Redesigning a minibinder for D-malate degradation protein R

The starting design is a 72-residue minibinder for D-malate degradation protein R from Gammaproteobacteria. Every structure and every effect on binding described here comes from prediction, with nothing measured.

Target: MDKLEAMRVYRHVVETQSFARASELLGLPRSTVSRMIKDLENSLAVQLLQRTTRKLSVTTDGQNYYAECKKILGDIAALESSFPGKAGQPRGRFKIGLPAVAGPALHFAGNTELYGALS

Starting design: SWNTIEIPMTAAEQRLFRSLLKEYLRENGIEILKDERKGDDVYIRAGPTPSQRGDLLRWIEDTVPYVKRLNQ

Computed backbone of the complex, before any changes:
């Protein structure tokens, strides 16, 4: 589990007070958001959120963790922005190879492209 | 034969997306056939079944914008 990314997801869930809203804003499946929070709670051995059939509430530990997450994530962002020429600009490609099948082309927002392999 | 999806990413974006992608693949029982890092590039080769392939593509489409937004 990438703990920094789990902390970022947790921050959004607390701020939106909703797994569904956090999922929509983040562009992640709700199951992914929920699993990342569960994994985070397991790694800390504490409960950060309580879920009922009607609402989400943040535990006392969850409020303390949220406050510290905001500080830590802000410090990391400040640190990383101190390196000109690397922050915020792509330097390479993430390539995903899948078996070729007949079907519609994949559509991604931004500068993402799909290339088929011959053979 | 193989289709290749190429997504320009910062090093931080690659790290997060690789972690999320590998977790998705494991949770769905999709085999990772290659996991290579060369220079500034990352390459993951996965072997979904035809029924898993569509769900994986949708997950990728939903997740890439999230990863890029977190690098504010």
């Amino acid at each position: 589990m990438d703990k920094l990314e789990a902390m970022r997801v947790y921050r959004h869930v607390v701020e939106t007070q909703s797994f569904a809203r956090a999922s929509e804003l983040l562009g992640l499946p709700r199951s992914t958001v929920s699993r990342m929070i569960k994994d985070l709670e397991n790694s800390l051995a504490v409960q950060l959120l309580q879920r009922t059939t009607r609402k989400l509430s943040v535990t006392t530990d969850g409020q303390n963790y949220y406050a510290e997450c905001k500080k830590i994530l802000g410090d990391i962002a400040a640190l990383e922005s101190s390196f000109p020429g690397k922050a915020g600009q792509p330097r390479g490609r993430f390539k995903i190879g899948l078996p070729a099948v007949a079907g519609p082309a994949l559509h991604f927002a931004g500068n993402t492209e799909l290339y088929g392999a011959l053979s | 034969s193989w289709n290749t999806i190429e997504i320009p990413m910062t090093a931080a974006e690659q790290r997060l997306f690789r972690s999320l992608l590998k977790e998705y693949l494991r949770e769905n029982g999709i085999e990772i056939l290659k996991d290579e890092r060369k220079g500034d590039d990352v390459y993951i080769r996965a072997g979904p079944t035809p029924s898993q392939r569509g769900d994986l593509l949708r997950w990728i489409e939903d997740t890439v914008p999230y990863v890029k937004r977190l690098n504010q």

The binder's first and third strands flank the target's R93 to P99 stretch, pairing with its backbone. Binder helix residues F17 and L21 cover target F94 and I96, while L57 meets target L98. Below, target residues are always marked as such, and all others are the binder's.

Problem: The first trial changes W to L at position 2, T to M at 4, D to E at 41 and A to D at 46. W2 lies against target G97 to P99, T4 and A46 make backbone bonds, and D41 forms a salt bridge with target K95. Is the predicted binding tighter or looser?

Solution: Looser. No reliable bound arrangement emerges, so new contacts are unknown. Shrinking the tryptophan or placing charge beside the paired strands could be responsible.

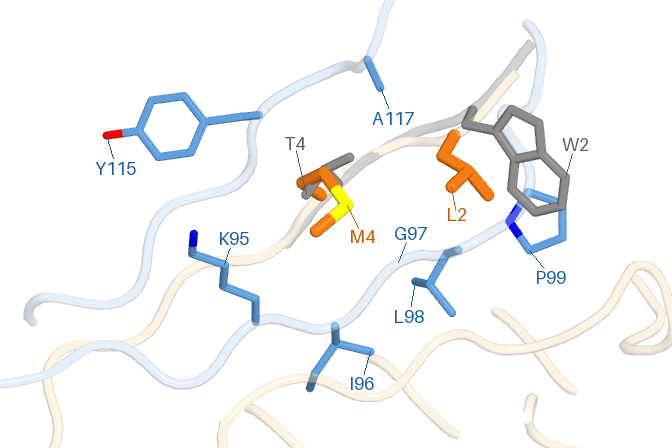
T to M at position 4 and W to L at 2 near target K95 to P99, with old side chains gray, new ones orange and the target blue. The close-ups each come from a single predicted structure, whose polar contacts are dashed; the text goes by what most predictions agree on, which may be fewer bonds.

Problem: Change S to L at position 1, I to M at 7, D to W at 62 and Y to I at 66. S1 and I7 bond to the target backbone, Y66 touches target L26, and D62 has no partner. Does modelled binding exceed, match or fall short of the starting design's?

Solution: It roughly matches, so the start remains the working design. M7 reaches target I96 and I66 loses contact. Both backbone bonds survive, which may explain the tolerance.

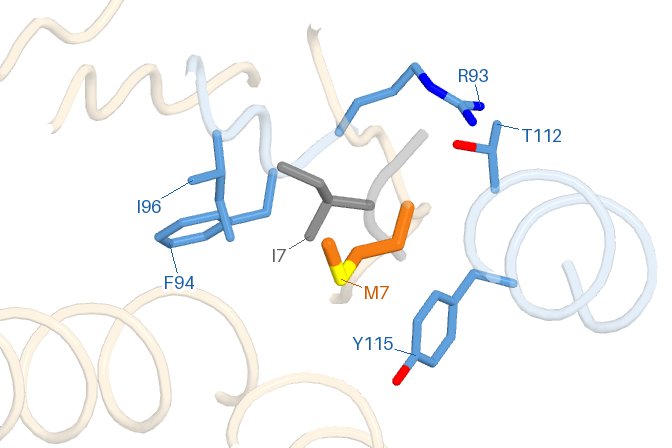
I to M at position 7, near target F94, I96 and T112.

Problem: Change S to Y at position 19 and R to K at 45. S19 makes no lasting contact, and R45 grazes target G97. Does this give the target a stronger predicted partner?

Solution: Yes, and both substitutions are kept. Neither residue gains a contact. Elsewhere L56 meets target L98 while a few contacts disappear, leaving the gain unexplained.

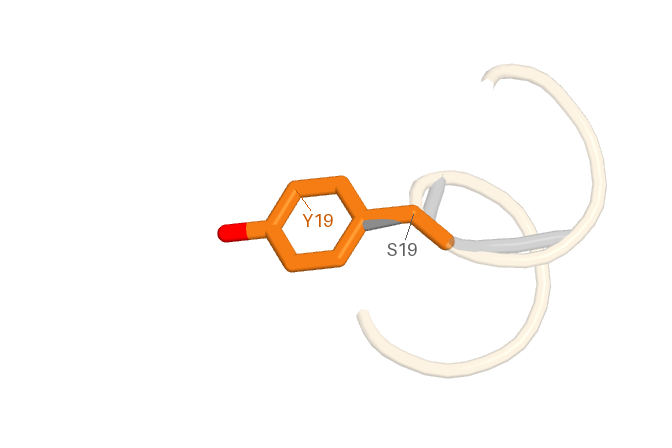
S to Y at position 19, with no target residue near enough to draw.

Problem: Change T to V at position 4, M to Q at 9, T to V at 10 and D to N at 40. The threonines only brush the target, M9 touches target F94, and D40 meets target P90 and R91. Is this a predicted improvement or a regression?

Solution: An improvement, and all four carry forward. V4 rests on target K95, V10 meets target F94, N40 bonds to target P90's backbone, and Q9 barely engages. The binder resettles, with R15 hydrogen bonding to the backbone of target E24 and L25. Valine's nonpolar surface and this new anchor may both help.

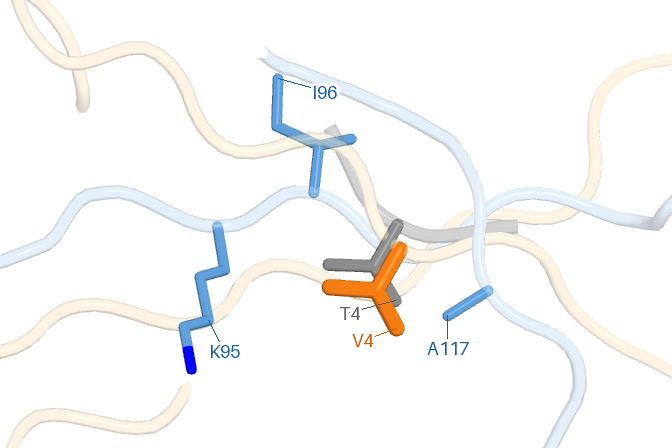
T to V at position 4, near target K95 and I96.

Problem: Change G to A at position 47, which grazes target P99, and K to R at 68, which has no partner. Is modelled binding tighter or looser than the working design's?

Solution: Looser. A47 adds nothing, and R68 sits near the like charge of target R91. The binder moves and R15 loses its anchor, a plausible cost.

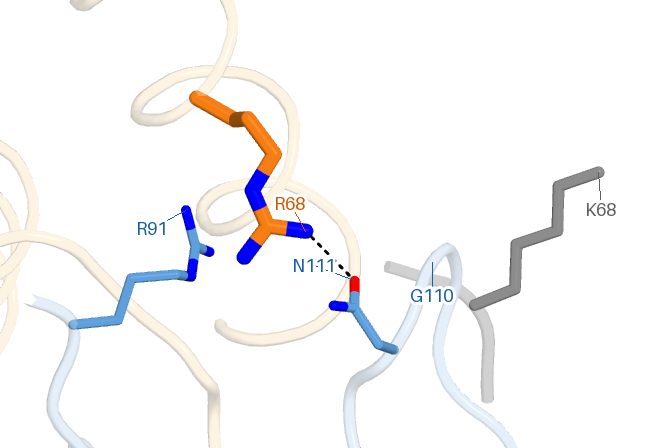
K to R at position 68, near target R91 and N111.

Problem: Pair the same K to R at position 68 with L to I at 20, where leucine lies against target E15. Does predicted binding exceed, match or fall short of the working design's?

Solution: It falls far short. R68 now touches target N111, I20 loses contact, and R15 again lets go as the binder moves. Isoleucine branches close to the backbone and may fit this helix position poorly.

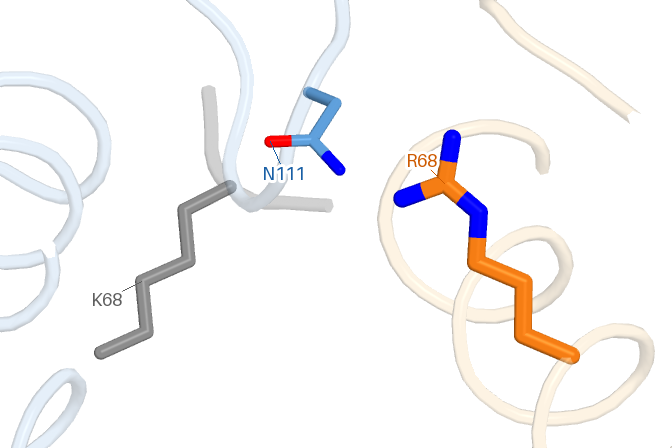
K to R at position 68, beside target N111.

Problem: Now combine L to I at position 20 with G to A at 47, the residues by target E15 and P99 respectively. Is the target expected to gain a stronger partner?

Solution: No, a much weaker one. I20 and R15 disengage again. Both pairs containing I20 fare worse than the pair without it, which points toward isoleucine, although it is never tested alone.

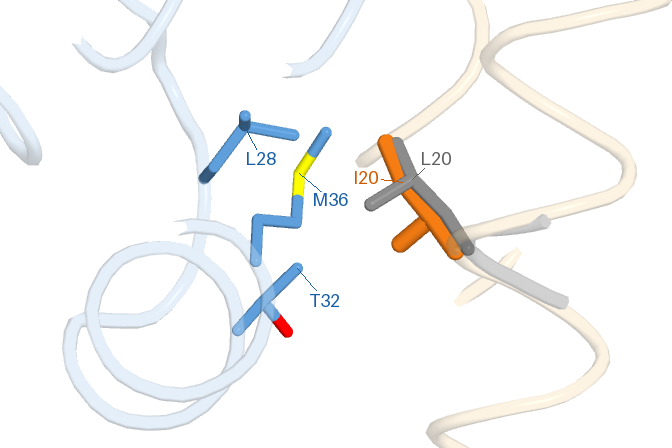
L to I at position 20, with target L28, T32 and M36.

Problem: Change E to D at position 27 and R to V at 37, neither of which holds the target. Is this an improvement or a regression in computed binding?

Solution: A large regression. The new residues make no contact either, yet the binder shifts and loses the R15 anchor. The cause may lie within its own fold, since aspartate suits helices less than glutamate does.

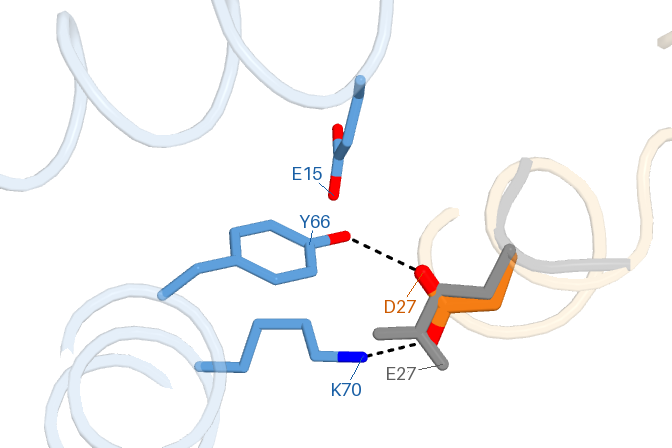
E to D at position 27, with target E15, Y66 and K70.

Problem: Change E to D at position 6 and R to S at 69. E6 lies along target K95 and forms a salt bridge with target R93, while R69 has no partner. Is predicted binding tighter or looser?

Solution: Much looser. D6 touches only target K95, and the displaced binder loses L16's contacts with target H12 and E15. Aspartate keeps the charge but is probably too short to reach the arginine.

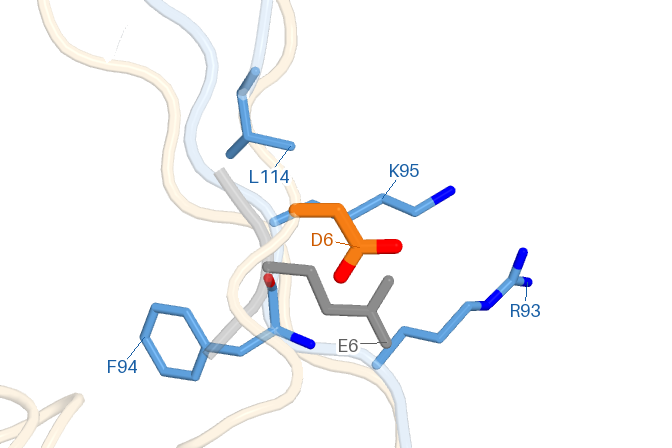
E to D at position 6, near target R93 and K95.

Problem: Change S to L at position 1, E to R at 13, L to F at 20 and P to V at 65. These contact target A100, R8, E15 and K70 respectively, E13 through a salt bridge. Does modelled binding exceed, match or fall short of the working design's?

Solution: It falls far short. L1 keeps its backbone bond, but R13 turns to target S81, F20 and V65 largely disengage, and R15 comes loose. Reversing the charge opposite target R8 is a likely contributor.

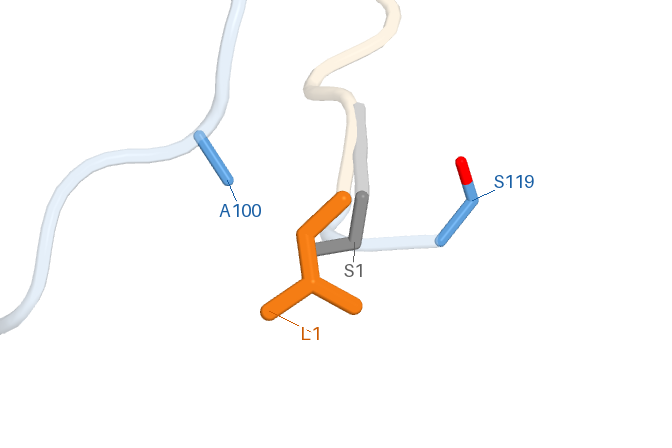
S to L at position 1, near target A100 and S119.

Problem: Change R to Y at position 18, which rests on target F94, and T to D at 63, which brushes target R11 and K70. Does the target get a stronger predicted partner?

Solution: Yes, and both join the working design. Y18 stays on target F94, I7 now touches that ring too, and D63 forms a salt bridge with target K70. Aromatic packing and complementary charge plausibly outweigh a few contacts lost elsewhere, though their shares are unknown.

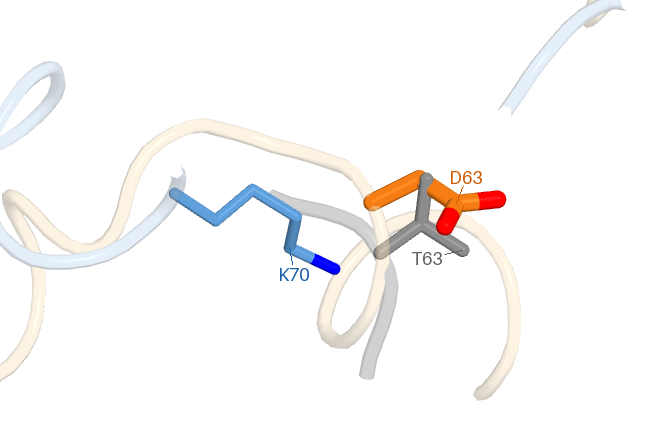
T to D at position 63, beside target K70.

Problem: Change L to S at position 57, which touches target L98, and L to Q at 70, now away from the target. Is this a predicted improvement or a regression?

Solution: A large regression. Neither new residue holds the target. Small, polar serine probably leaves target L98 poorly covered, and losing either leucine could also weaken the binder's fold.

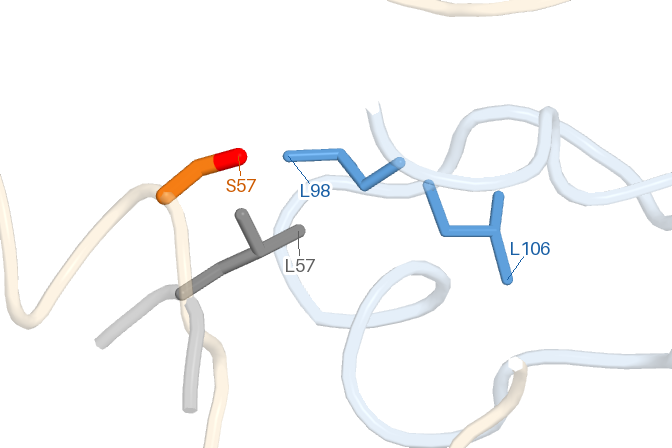
L to S at position 57, near target L98 and L106.

Problem: Change I to V at position 7, which touches target F94 and I96, and Y to G at 43, which covers target K95 and G97. Is computed binding tighter or looser?

Solution: Much looser. V7 keeps only its backbone bond, G43 scarcely reaches the target, and the binder shifts, breaking E13's salt bridge. Both substitutions remove packing surface, and flexible glycine may also unsettle the strand.

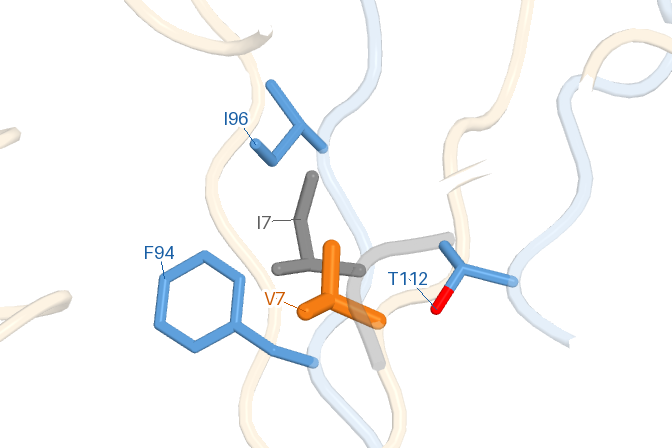
I to V at position 7, near target F94 and I96.

Problem: Change N to H at position 3 and Y to S at 19. N3 touches target A100 and Y115, and Y19 by now lies against target T16, R21 and L25. Does predicted binding exceed, match or fall short of the working design's?

Solution: It falls far short. H3 loses target Y115. S19 hydrogen bonds to target R21 and still meets target L25, but loses target T16. A small polar group seems a poor replacement for the broad ring, though histidine may share the blame.

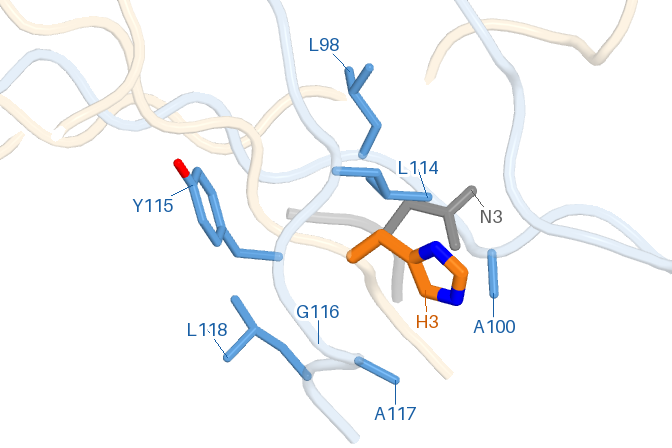
N to H at position 3, near target L98, A100 and Y115.

Problem: Change L to M at position 20, against target E15, and I to F at 44, against target F94. Is the modelled partner stronger?

Solution: No, much weaker. Both keep their contacts, but I7 and L21 lose target I96, and I7 also leaves target F94. The bulkier F44 may crowd its neighbours out. Every variant lacking L20 also fares badly, so methionine remains a suspect.

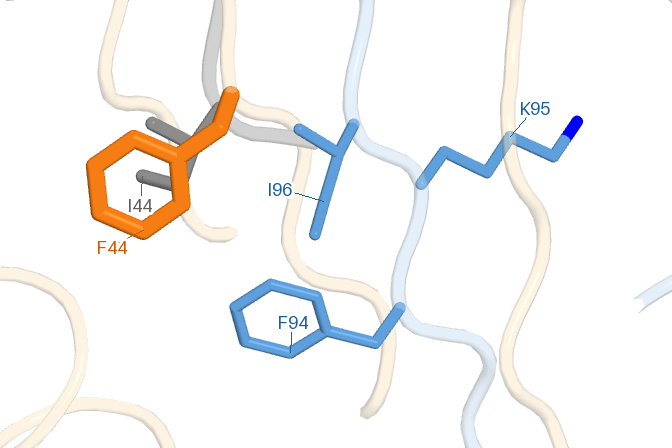
I to F at position 44, near target F94 and I96.

Problem: Change V to Y at position 42, which touches target F94 and pairs with the backbone around it, and L to Y at 70, which has no partner. Is this a predicted improvement or a regression?

Solution: Neither; it performs about on par and is not kept. Y42 preserves valine's contacts and Y70 makes none. Q14 and I44 lose target F94, so the larger ring may simply replace their packing.

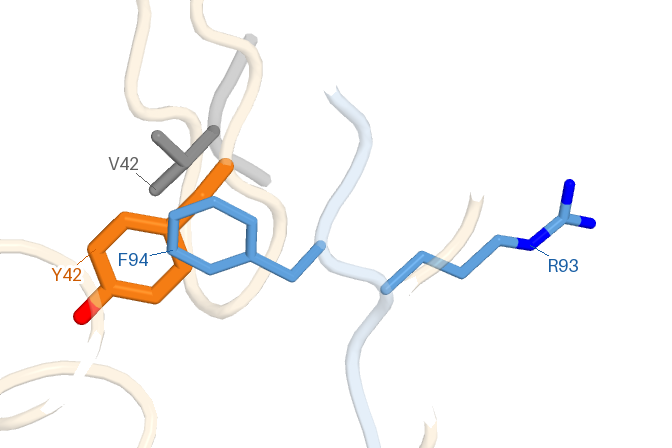
V to Y at position 42, near target R93 and F94.

The best design is the one from the eleventh trial, with a confidently modelled interface and far better predicted binding than the start. It carries V4, Q9, V10, Y18, Y19, N40, K45 and D63.

Final design: SWNVIEIPQVAAEQRLFYYLLKEYLRENGIEILKDERKGNDVYIKAGPTPSQRGDLLRWIEDDVPYVKRLNQ

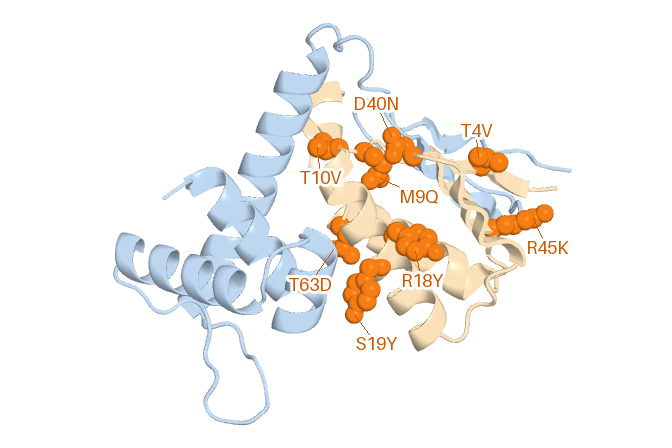
The final complex, with the target pale blue, the binder pale orange and the changed side chains as orange spheres.

The predictions favor a binder that pairs with both edges of the target's R93 to P99 stretch and covers its nonpolar side chains closely. I7, F17, Y18, L21 and I44 surround target F94, I5 and I7 border target I96, and L56 and L57 cover target L98. Aromatic W2 and Y43 lie over the same stretch. Against the target's helices, the favored residues are arginine at 15 for backbone bonding, leucine at 16 and 20, and tyrosine at 19. Acidic side chains suit positions 6, 13 and 63, facing target R93, R8 and K70.

Because substitutions come in groups, individual preferences remain inferences. The predictions argue against shrinking the packing residues, enlarging position 44, shortening E6, reversing E13's charge or replacing L20, and even positions with no target contact deserve care.